The target is a DUF2283 domain-containing protein from Chloroflexota, and the binder is an antibody Fv with a heavy chain (HC) and a light chain (LC), each numbered sequentially along the chain shown.

Target: MEIKYDAKTDMMYIRFNNKKVHMNEVTADDSVVLDLAEDDTVVGIELISPSRYVDNVEEMAFRYTAKDAPAPGAGSTG

Starting design, the first current lead: VH: QVQLKESGPGLVAPSQSLSITCTVSGFSFDNYRVHWVRQPPGKGLEWLGIILKKGTTFYDSALMSRLSISKDNSKSQVFLKMNSLQSTDTAMYYCASDIVDGTIYMDYWGQGTLVTVSA VL: DVLMTQTPLSLPVSLGDQASISCRSSQIDDEYFGANNLEWYLQKPGQSPKLLIYKRSKRASGVPDRFSGSGSGTDFTLKISGVEAEDLGVYYCFQGSVSSGTFGGGTQLEIK

The two are predicted to dock like this:
């Protein structure tokens, strides 16, 4: 997954795979563009003016929950 | 029905600024995007820029230093301003709009207003 | 910057002929998600442009089914089966996204 922010246009690009973009769709509020391959696979998304609603466009965190991790609350003595 | 109408100055001197008003009628104030397109006499169409429903603007990269698009939702008006006019900016200027979710295209067009840049 | 190359520049036809107009884009896809929504417009003499086709192949409301759009990647075609007098004028392709747009140079459809 690759993320690029262009401060000149205030656009953020999030690419999920290397397929070629065939078509795009814009959300009704003009906030998100969905980029689609010819087979309708999501190639990525574009965030329009994300500085207005993303807390910090220069930082991100990734947290991964392992497949075999205990469910939240499953082991609690509660 | 949805209608767009451009109103501009007609004749403008070189090096001055152009201001054109696009008046939009036939639907709610905030539910449209507006493109600006121009056509020099005897030549093809040139896309200038867009203002989105919430006021975000994008411009043709070659012209962006000279262009400004804004809107006044209370008057259903969109404005194009272009600075530092030259004779090559003489053109018919159109505004165009759509209201369809999911797709951005130019479904509704004004009749255009001719702007001549001449001494 | 996207460059739209449209051919032919002039297309003389007889009424009832099939017409075919081509458009090729210089796609710049290495850093940005692209504008791949291709549209076709007709401008009749003395009139504003009119949308014919959007999303490459979808006809706009009220557009007759003799108009068809096709293509993928960088190569696009507008076909008119059985040209009528009301179809005469200049055809433009347009490739746009939320943040950009470019017209082709135009193709004049005219009587032989």
């Amino acid at each position: 997954m690759e993320i690029k922010y262009d401060a000149k246009t205030d656009m953020m690009y999030i690419r999920f795979n290397n397929k070629k973009v065939h078509m795009n769709e814009v959300t009704a509020d003009d906030s998100v563009v969905l980029d689609l391959a010819e087979d309708d696979t999501v190639v990525g998304i574009e965030l329009i003016s994300p500085s207005r609603y993303v807390d910090n466009v220069e930082e991100m965190a990734f947290r991964y929950t392992a497949k075999d991790a205990p469910a939240p609350g499953a082991g609690s003595t509660g | 029905q949805v209608q767009l109408k451009e109103s501009g100055p007609g004749l403008v001197a070189p090096s001055q600024s152009l201001s054109i008003t696009c008046t939009v009628s036939g639907f709610s104030f905030d539910n449209y995007r507006v493109h600006w397109v121009r056509q020099p006499p005897g030549k093809g169409l040139e896309w200038l820029g867009i203002i989105l429903k919430k006021g975000t603007t994008f411009y043709d990269s070659a012209l962006m230093s000279r262009l400004s698009i804004s809107k006044d939702n209370s008057k259903s008006q969109v404005f194009l301003k272009m600075n530092s006019l030259q004779s090559t900016d003489t053109a018919m200027y159109y505004c165009a709009s759509d209201i369809v979710d999911g797709t951005i295209y130019m479904d509704y067009w004004g009749q255009g207003t001719l702007v001549t840049v001449s001494a | 910057d996207v460059l739209m190359t449209q051919t032919p520049l002039s297309l003389p036809v007889s009424l009832g002929d099939q017409a075919s107009i081509s458009c090729r884009s210089s796609q710049i896809d290495d850093e940005y998600f692209g504008a791949n929504n291709l549209e076709w417009y007709l401008q009749k003499p003395g009139q504003s442009p009119k949308l014919l086709i959007y999303k490459r192949s979808k006809r706009a409301s009220g557009v007759p089914d003799r108009f068809s759009g096709s293509g993928s990647g960088t190569d696009f075609t507008l076909k008119i089966s059985g040209v009528e007098a009301e179809d005469l004028g200049v055809y433009y392709c347009f490739q746009g996204s939320v943040s950009s747009g470019t017209f082709g140079g135009g193709t004049q459809l005219e009587i032989k």

All structures and binding outcomes described here are computed predictions, not experimental results.

The first design carries HC D101I/LC E31A. This variant is predicted to be a weaker binder than the current lead, which stays unchanged. In the lead, HC Asp101 sits in CDR-H3 against target Ala28, while LC Glu31 in CDR-L1 has no steady partner on the target. Neither replacement side chain is placed with confidence, so the contacts do not explain the loss or divide it between the two mutations.

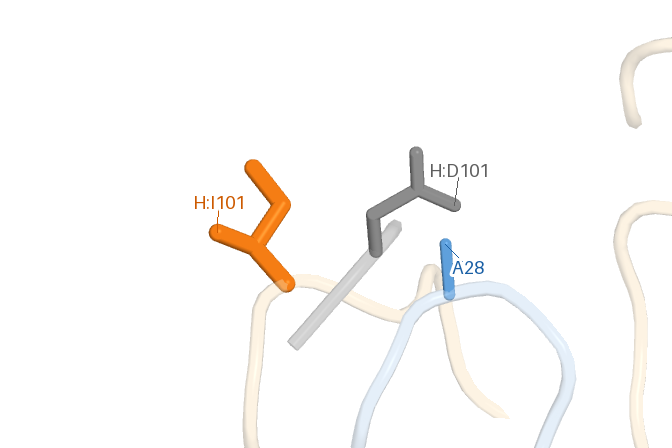
HC D101I, with the old side chain in gray, the new one in orange and target residue Ala28 in blue. Throughout, dashed lines are the polar contacts of just the one model drawn; the text goes by what most predictions agree on, which may be fewer bonds.

The next design carries HC G102N/LC G34K. With these mutations, the binder likely ranks above the current lead, and it becomes the new lead. HC residue 102, in CDR-H3, pairs backbone to backbone with target Val26, and this hydrogen bond is the same with Asn as with Gly. LC residue 34, in CDR-L1, has no steady target contact before or after. The listed contacts therefore leave the gain unexplained, and neither mutation can claim it alone.

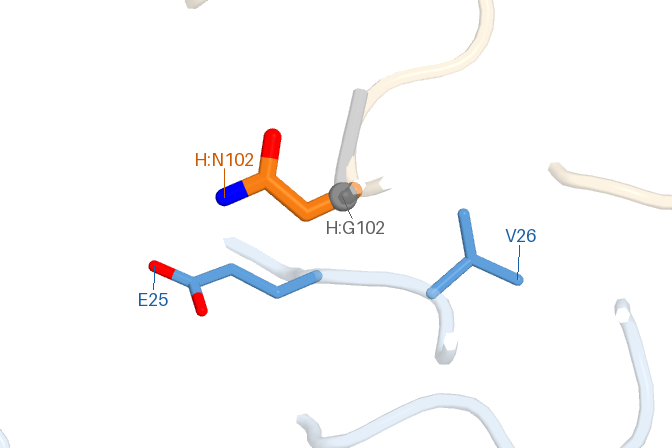
HC G102N, shown with target residues Glu25 and Val26.

What is modeled next is LC Y32F/F33V, and it appears to leave binding to the target essentially unaffected; the lead is retained. LC Tyr32 touches target Tyr13 and Arg15 only lightly, whereas Phe32 rests against both and also against Lys4. One residue along, LC Phe33 lies against target Tyr13 and Glu46, and the smaller Val33 keeps only faint contact with Arg15 and Val21. A gain at one position may be offsetting a loss at the other.

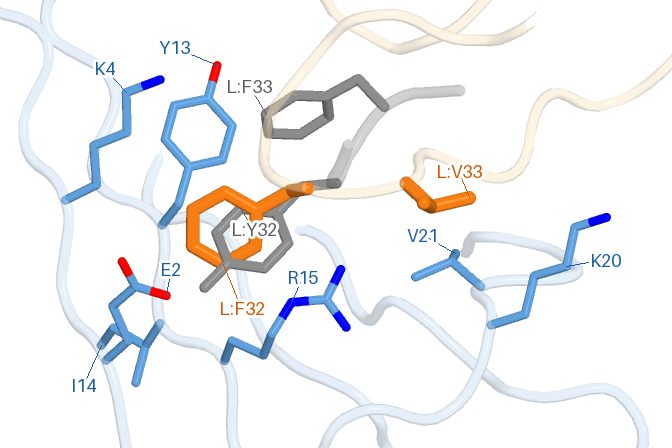
LC Y32F and F33V, shown with target residues including Lys4, Tyr13, Arg15 and Val21.

The design after that carries HC L52K/F58V. Next to the current lead, it is predicted to bind the target far worse, and it is dropped. Both positions belong to CDR-H2. HC Leu52 contacts target Asp30 and Ile48, and HC Phe58 covers Thr9, Met11 and Ile48. The model settles on no reliable placement for either new side chain. A likely reason for the loss is that a charged Lys and a smaller Val give up hydrophobic surface that Met11 and Ile48 favor, though the two mutations are not separated.

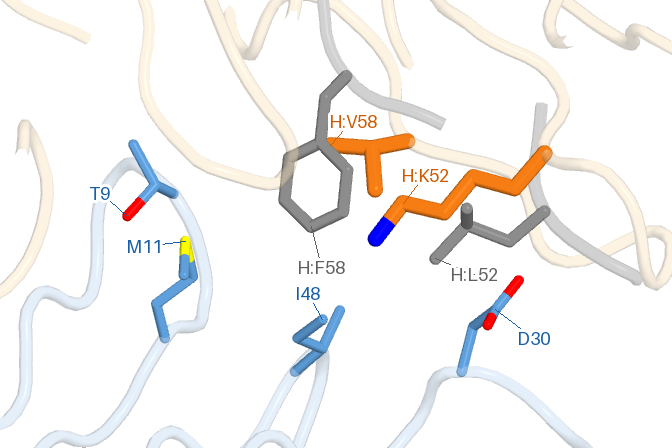
HC L52K and F58V, shown with target residues Thr9, Met11, Asp30 and Ile48.

HC T56D is a single mutation in CDR-H2. Relative to the current lead, it seems to favor complex formation with the target, and it is carried forward. HC Thr56 hydrogen-bonds to target Ser49 and Arg52. Asp56 keeps the bond to Ser49, forms a salt bridge with Arg52 and gains contact with Ile48. Placing a negative charge beside a positively charged arginine is the probable source of the improvement.

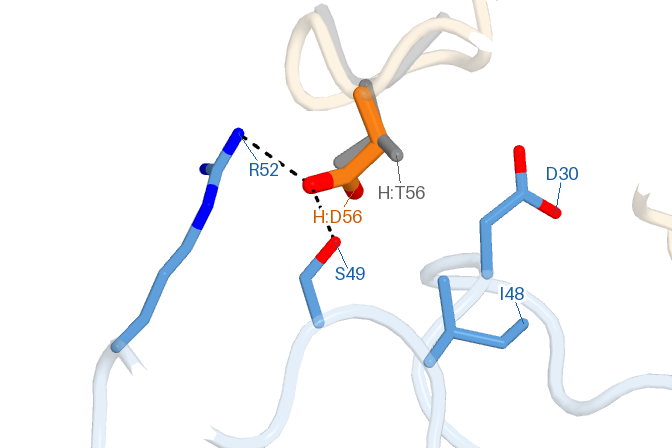
HC T56D, shown with target residues Asp30, Ile48, Ser49 and Arg52.

The next design carries HC K54E/D101V. This variant is predicted to be a much weaker binder than the current lead, which remains in place. HC Lys54, in CDR-H2, lies against target Asp29 and makes a backbone hydrogen bond to Arg52; HC Asp101 again rests on Ala28. Neither new side chain has a dependable position. Glu54 would bring negative charge toward an acidic stretch of the target, which may account for part of the loss, but the contribution of D101V is not isolated.

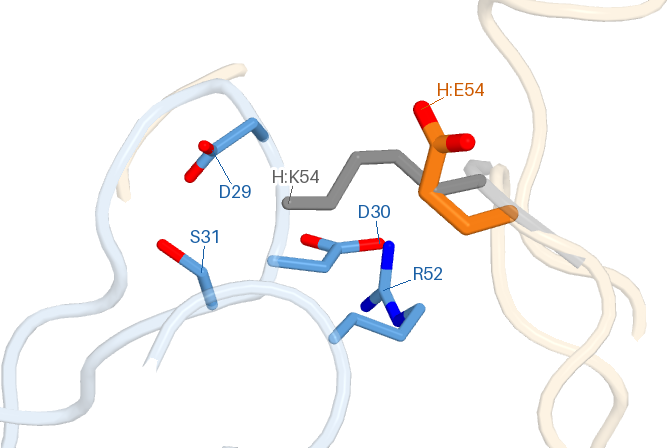
HC K54E, shown with target residues Asp29, Asp30, Ser31 and Arg52.

HC K53N/F58R changes two CDR-H2 positions. With these mutations, the binder likely ranks below the current lead, so the lead stands. HC Asn53 preserves the side-chain hydrogen bond to the backbone of target Ala28 and its own backbone bond to Asp30, but loses the packing against Asp30 that Lys53 provides. HC Arg58 gives up Phe58's contacts with Thr9, Met11 and Ile48 for hydrogen bonds to Ser49 and to the backbone of Thr9 and Asp10. Small contacts shift elsewhere in both directions. Polar bonds at position 58 possibly fail to repay the lost hydrophobic contact.

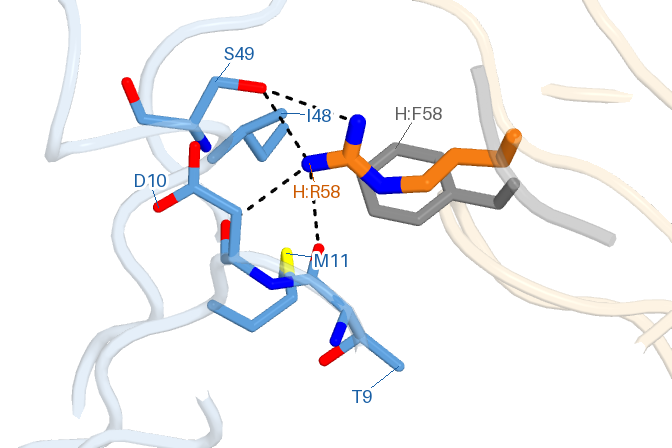
HC F58R, shown with target residues Thr9, Asp10, Met11, Ile48 and Ser49.

What is modeled next is LC E31Y/Y32F, and it appears to enhance binding to the target; it becomes the current lead. Glu31 has no steady contact, while Tyr31 hydrogen-bonds to target Glu2 and packs against Glu2, Lys4 and Tyr13. Tyr32 sits on Lys4 and Tyr13, whereas Phe32 reaches Met11, Met12, Tyr13 and Glu46. A few contacts disappear, including that of LC Phe33 with Tyr13. The added aromatic contact in CDR-L1 plausibly outweighs them, as a joint effect of the pair.

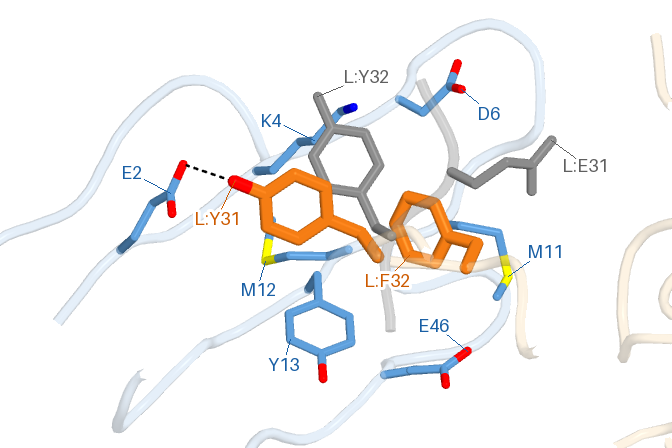
LC E31Y and Y32F, shown with target residues including Glu2, Lys4, Met11, Met12 and Tyr13.

The following design carries HC K54R/I104L. Next to the current lead, it is predicted to bind the target worse, and it is set aside. HC Lys54 packs against target Asp29 and forms a salt bridge with it; Arg54 keeps the packing and hydrogen-bonds to the Asp29 backbone instead. In CDR-H3, HC Leu104 contacts Val26 just as Ile104 does. These modest changes do not identify which mutation is responsible.

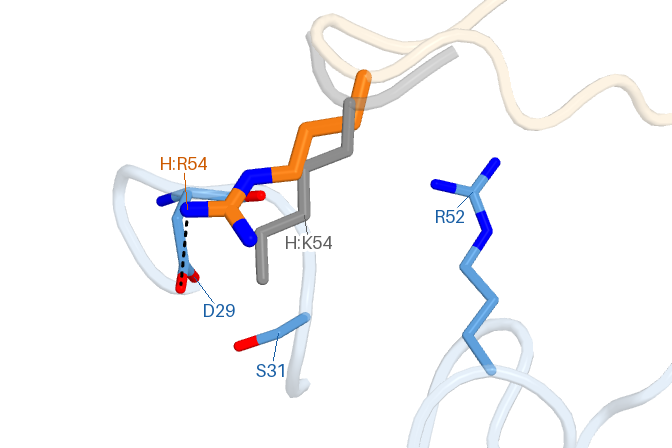
HC K54R, shown with target residues Asp29, Ser31 and Arg52.

LC N36R/R56H/G96T changes three light-chain loops at once. Relative to the current lead, it seems to favor complex formation with the target, and it becomes the new lead. The clearest new contact belongs to His56 in CDR-L2: its side chain hydrogen-bonds to the backbone of target His22 and packs against His22 and Met23, where Arg56 has no steady partner. Arg36 in CDR-L1 and Thr96 in CDR-L3 make only light contacts, both including Asn24. Elsewhere, LC Lys34 now meets Tyr13 and LC Ala35 meets Val21. His56 may contribute much of the gain, but no variant tests it alone.

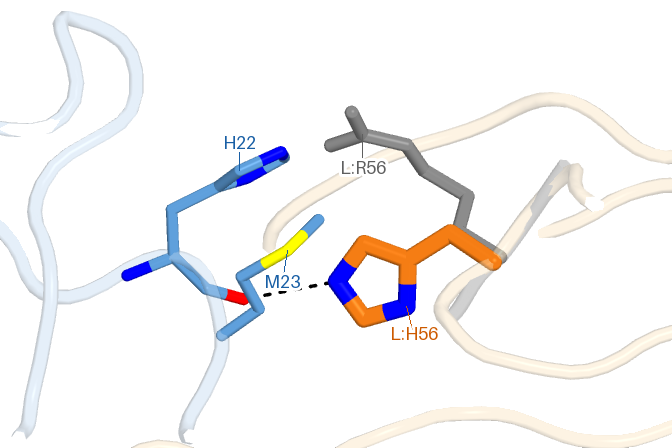
LC R56H, with the old binder laid onto the new pose, shown with target residues His22 and Met23.

HC K54R now appears as a single mutation on this lead. The variant is predicted to be about equal to the current lead in binding, so the lead does not change. Arg54 still packs against target Asp29, losing the salt bridge but gaining a backbone hydrogen bond to Arg52. Keeping a positive charge beside Asp29 probably makes the exchange tolerable. The result also hints that I104L causes the loss in the earlier pair, although the surrounding sequence differs.

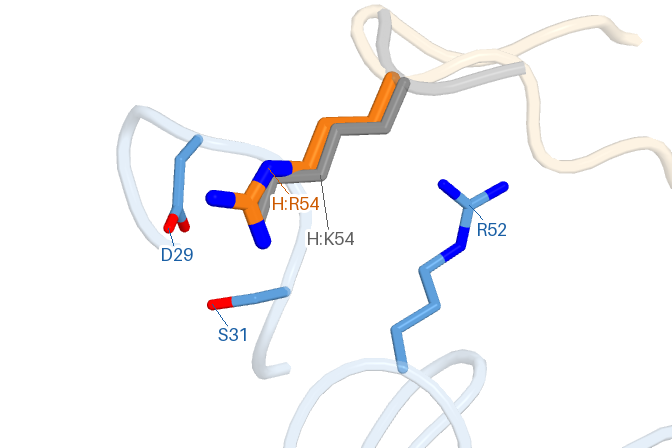
HC K54R as a single mutation, shown with target residues Asp29, Ser31 and Arg52.

The next design carries HC R33E/LC N37F. With these mutations, the binder likely ranks far below the current lead, which is kept. HC Arg33, in CDR-H1, forms a salt bridge with target Asp30; Glu33 instead places like charge beside it, a probable source of repulsion. LC Asn37, in CDR-L1, hydrogen-bonds to Asn24 and to its backbone, while Phe37 replaces those bonds with packing on His22, Met23 and Asn24. CDR-H3 also loses its contacts with Ala28 and Val26. The two mutations cannot be weighed separately.

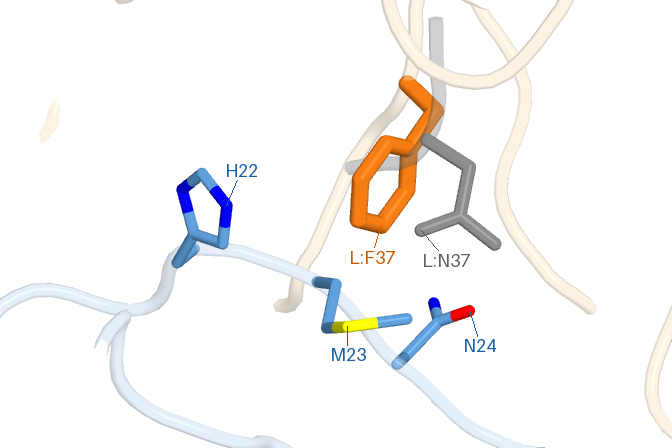
LC N37F, shown with target residues His22, Met23 and Asn24.

What is modeled next is HC D107E/LC D29E, and it appears to leave binding to the target roughly unaffected; the lead stays. Neither HC residue 107 in CDR-H3 nor LC residue 29 in CDR-L1 has a steady target contact before or after. Both mutations also preserve charge, so a small effect is unsurprising.

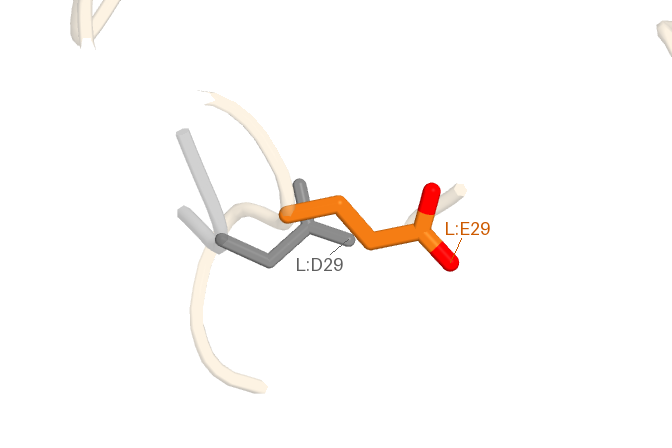
LC D29E, with no target residue close enough to be drawn.

HC D30T is a single mutation in CDR-H1. Next to the current lead, it is predicted to bind the target about equally well, and the lead is unchanged. This binder Asp30, not to be confused with target Asp30, has no steady contact with the target, and neither does Thr30. Losing its charge therefore seems to matter little.

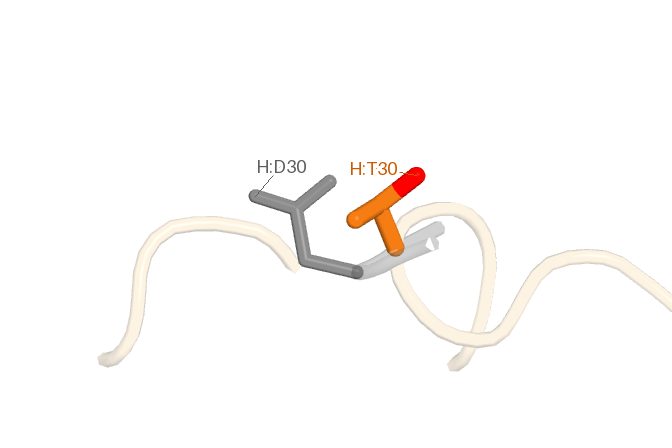
HC D30T, with no target residue close enough to be drawn.

The next design carries HC F58Y/LC N37E. Relative to the current lead, it seems to disfavor complex formation with the target, and it is not adopted. HC Tyr58 keeps Phe58's contact with target Met11 but loses the one with Ile48. LC Glu37 retains a hydrogen bond to the Asn24 backbone and packs on Met23, but loses the bond to the Asn24 side chain. Nearby, LC Lys55 loses its salt bridge with Glu25, and LC Ala35 loses its contacts with Asp35. Added polarity at HC 58 and added charge at LC 37 may both be unfavorable, but the pair leaves this open.

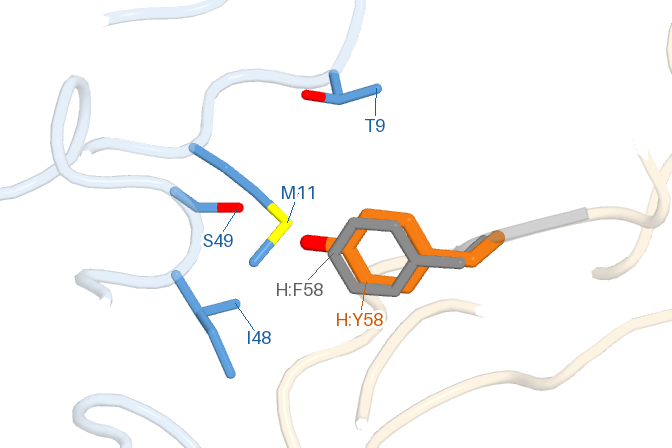
HC F58Y, shown with target residues Thr9, Met11, Ile48 and Ser49.

LC Y31E/R36N returns two CDR-L1 positions to their starting residues. This variant is predicted to be about equal to the current lead in binding, and the lead is retained. In this lead, Tyr31 no longer holds a steady target contact, and Glu31 has none either. Residue 36 touches target His22, Met23 and Asn24 only lightly as Arg or Asn. With so little contact at stake, a near-neutral result is reasonable.

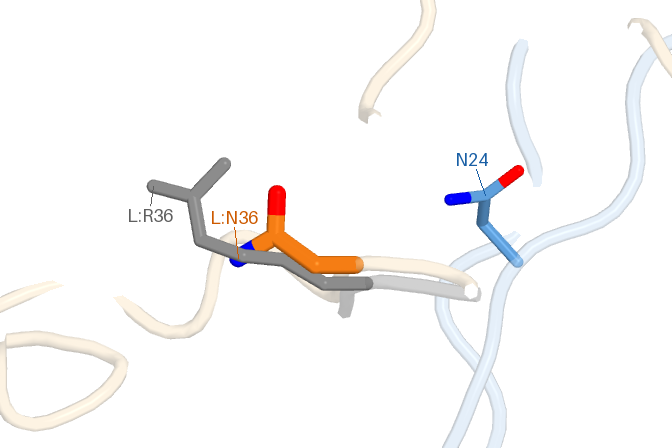
LC R36N, shown with target residue Asn24.

LC N37Y tests position 37 alone. With this mutation, the binder likely ranks far below the current lead, which remains. Tyr37 keeps a hydrogen bond to the backbone of target Asn24 and packs against that residue, but the bond to the Asn24 side chain is gone. Neighboring LC Ala35 also loses its backbone hydrogen bonds to Asn24 and Asp35 and its contact with Met23. The larger aromatic ring probably disturbs this part of CDR-L1.

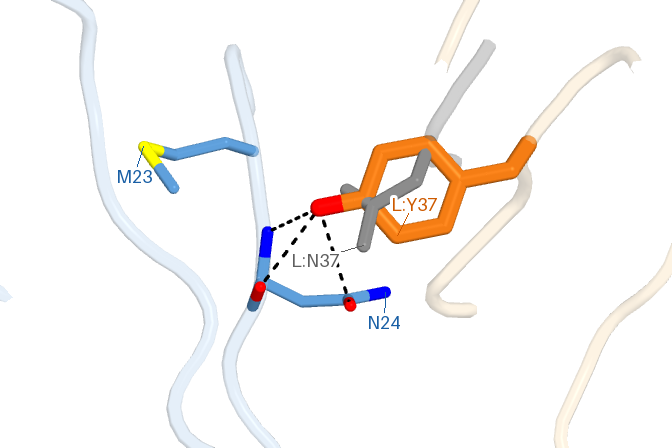
LC N37Y, shown with target residues Met23 and Asn24.

The last design carries HC L52I. What is modeled appears to impair binding to the target, so the lead is not replaced. HC Ile52 still contacts target Asp30 and Ile48, as Leu52 does. Around it, however, HC Lys54 loses its salt bridge with Asp29, and HC Asp56 loses its contact with Ile48. Since both residues are hydrophobic, side-chain shape is the likelier issue.

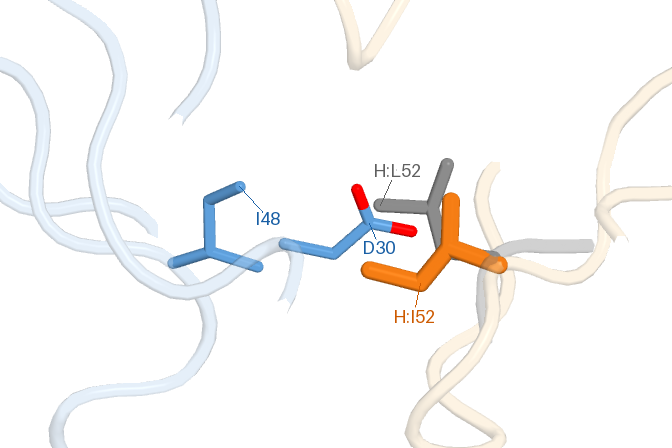
HC L52I, shown with target residues Asp30 and Ile48.

The best design overall is therefore the lead established by LC N36R/R56H/G96T. It also carries HC T56D/G102N and LC E31Y/Y32F/G34K, and it is predicted to bind far better than the starting design, with moderate confidence in its modeled interface.

Final design: VH: QVQLKESGPGLVAPSQSLSITCTVSGFSFDNYRVHWVRQPPGKGLEWLGIILKKGDTFYDSALMSRLSISKDNSKSQVFLKMNSLQSTDTAMYYCASDIVDNTIYMDYWGQGTLVTVSA VL: DVLMTQTPLSLPVSLGDQASISCRSSQIDDYFFKARNLEWYLQKPGQSPKLLIYKHSKRASGVPDRFSGSGSGTDFTLKISGVEAEDLGVYYCFQTSVSSGTFGGGTQLEIK

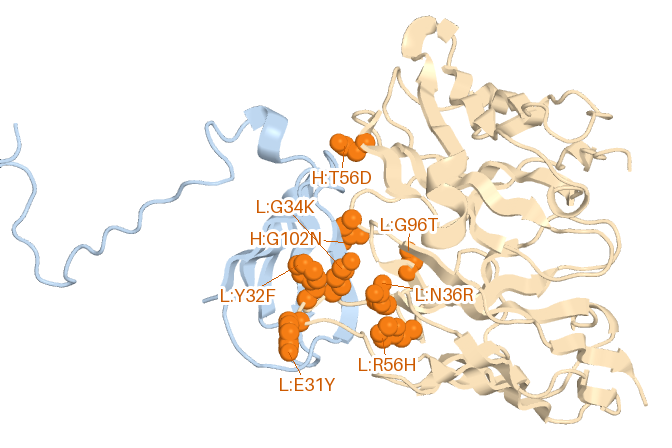
The whole final complex, with the target in pale blue, the binder in pale orange and the side chains that differ from the start as orange spheres.

Taken together, the predictions favor a binder that matches charge on the heavy-chain side and fits closely on the light-chain side. Target Asp29 and Asp30 call for positive residues: HC Arg33, Lys53 and Lys54 fill this role. Lys or Arg serves at 54, whereas the acidic replacements at 33 and 54 appear only in pairs that fare far worse. Target Arg52 calls for a negative partner, and HC Asp56 is the best-supported single improvement.

Target Met11 and Ile48 want hydrophobic cover. HC Leu52 is preferred even over Ile. HC Phe58 is best left alone, since Val, Arg and Tyr all occur in weaker designs, though never by themselves. HC Asp101 deserves similar caution, as both of its hydrophobic replacements belong to losing pairs.

Along target His22 to Val26, LC Asn37 should stay: Tyr alone is strongly unfavorable, and Phe and Glu appear in losing pairs. LC His56 looks useful beside His22 and Met23, while HC residue 102 contributes a backbone bond to Val26. Around target Tyr13, LC Phe32 is well suited, but the evidence for it comes from pairs. Positions without steady contact, such as HC 30, tolerate change and offer little obvious leverage.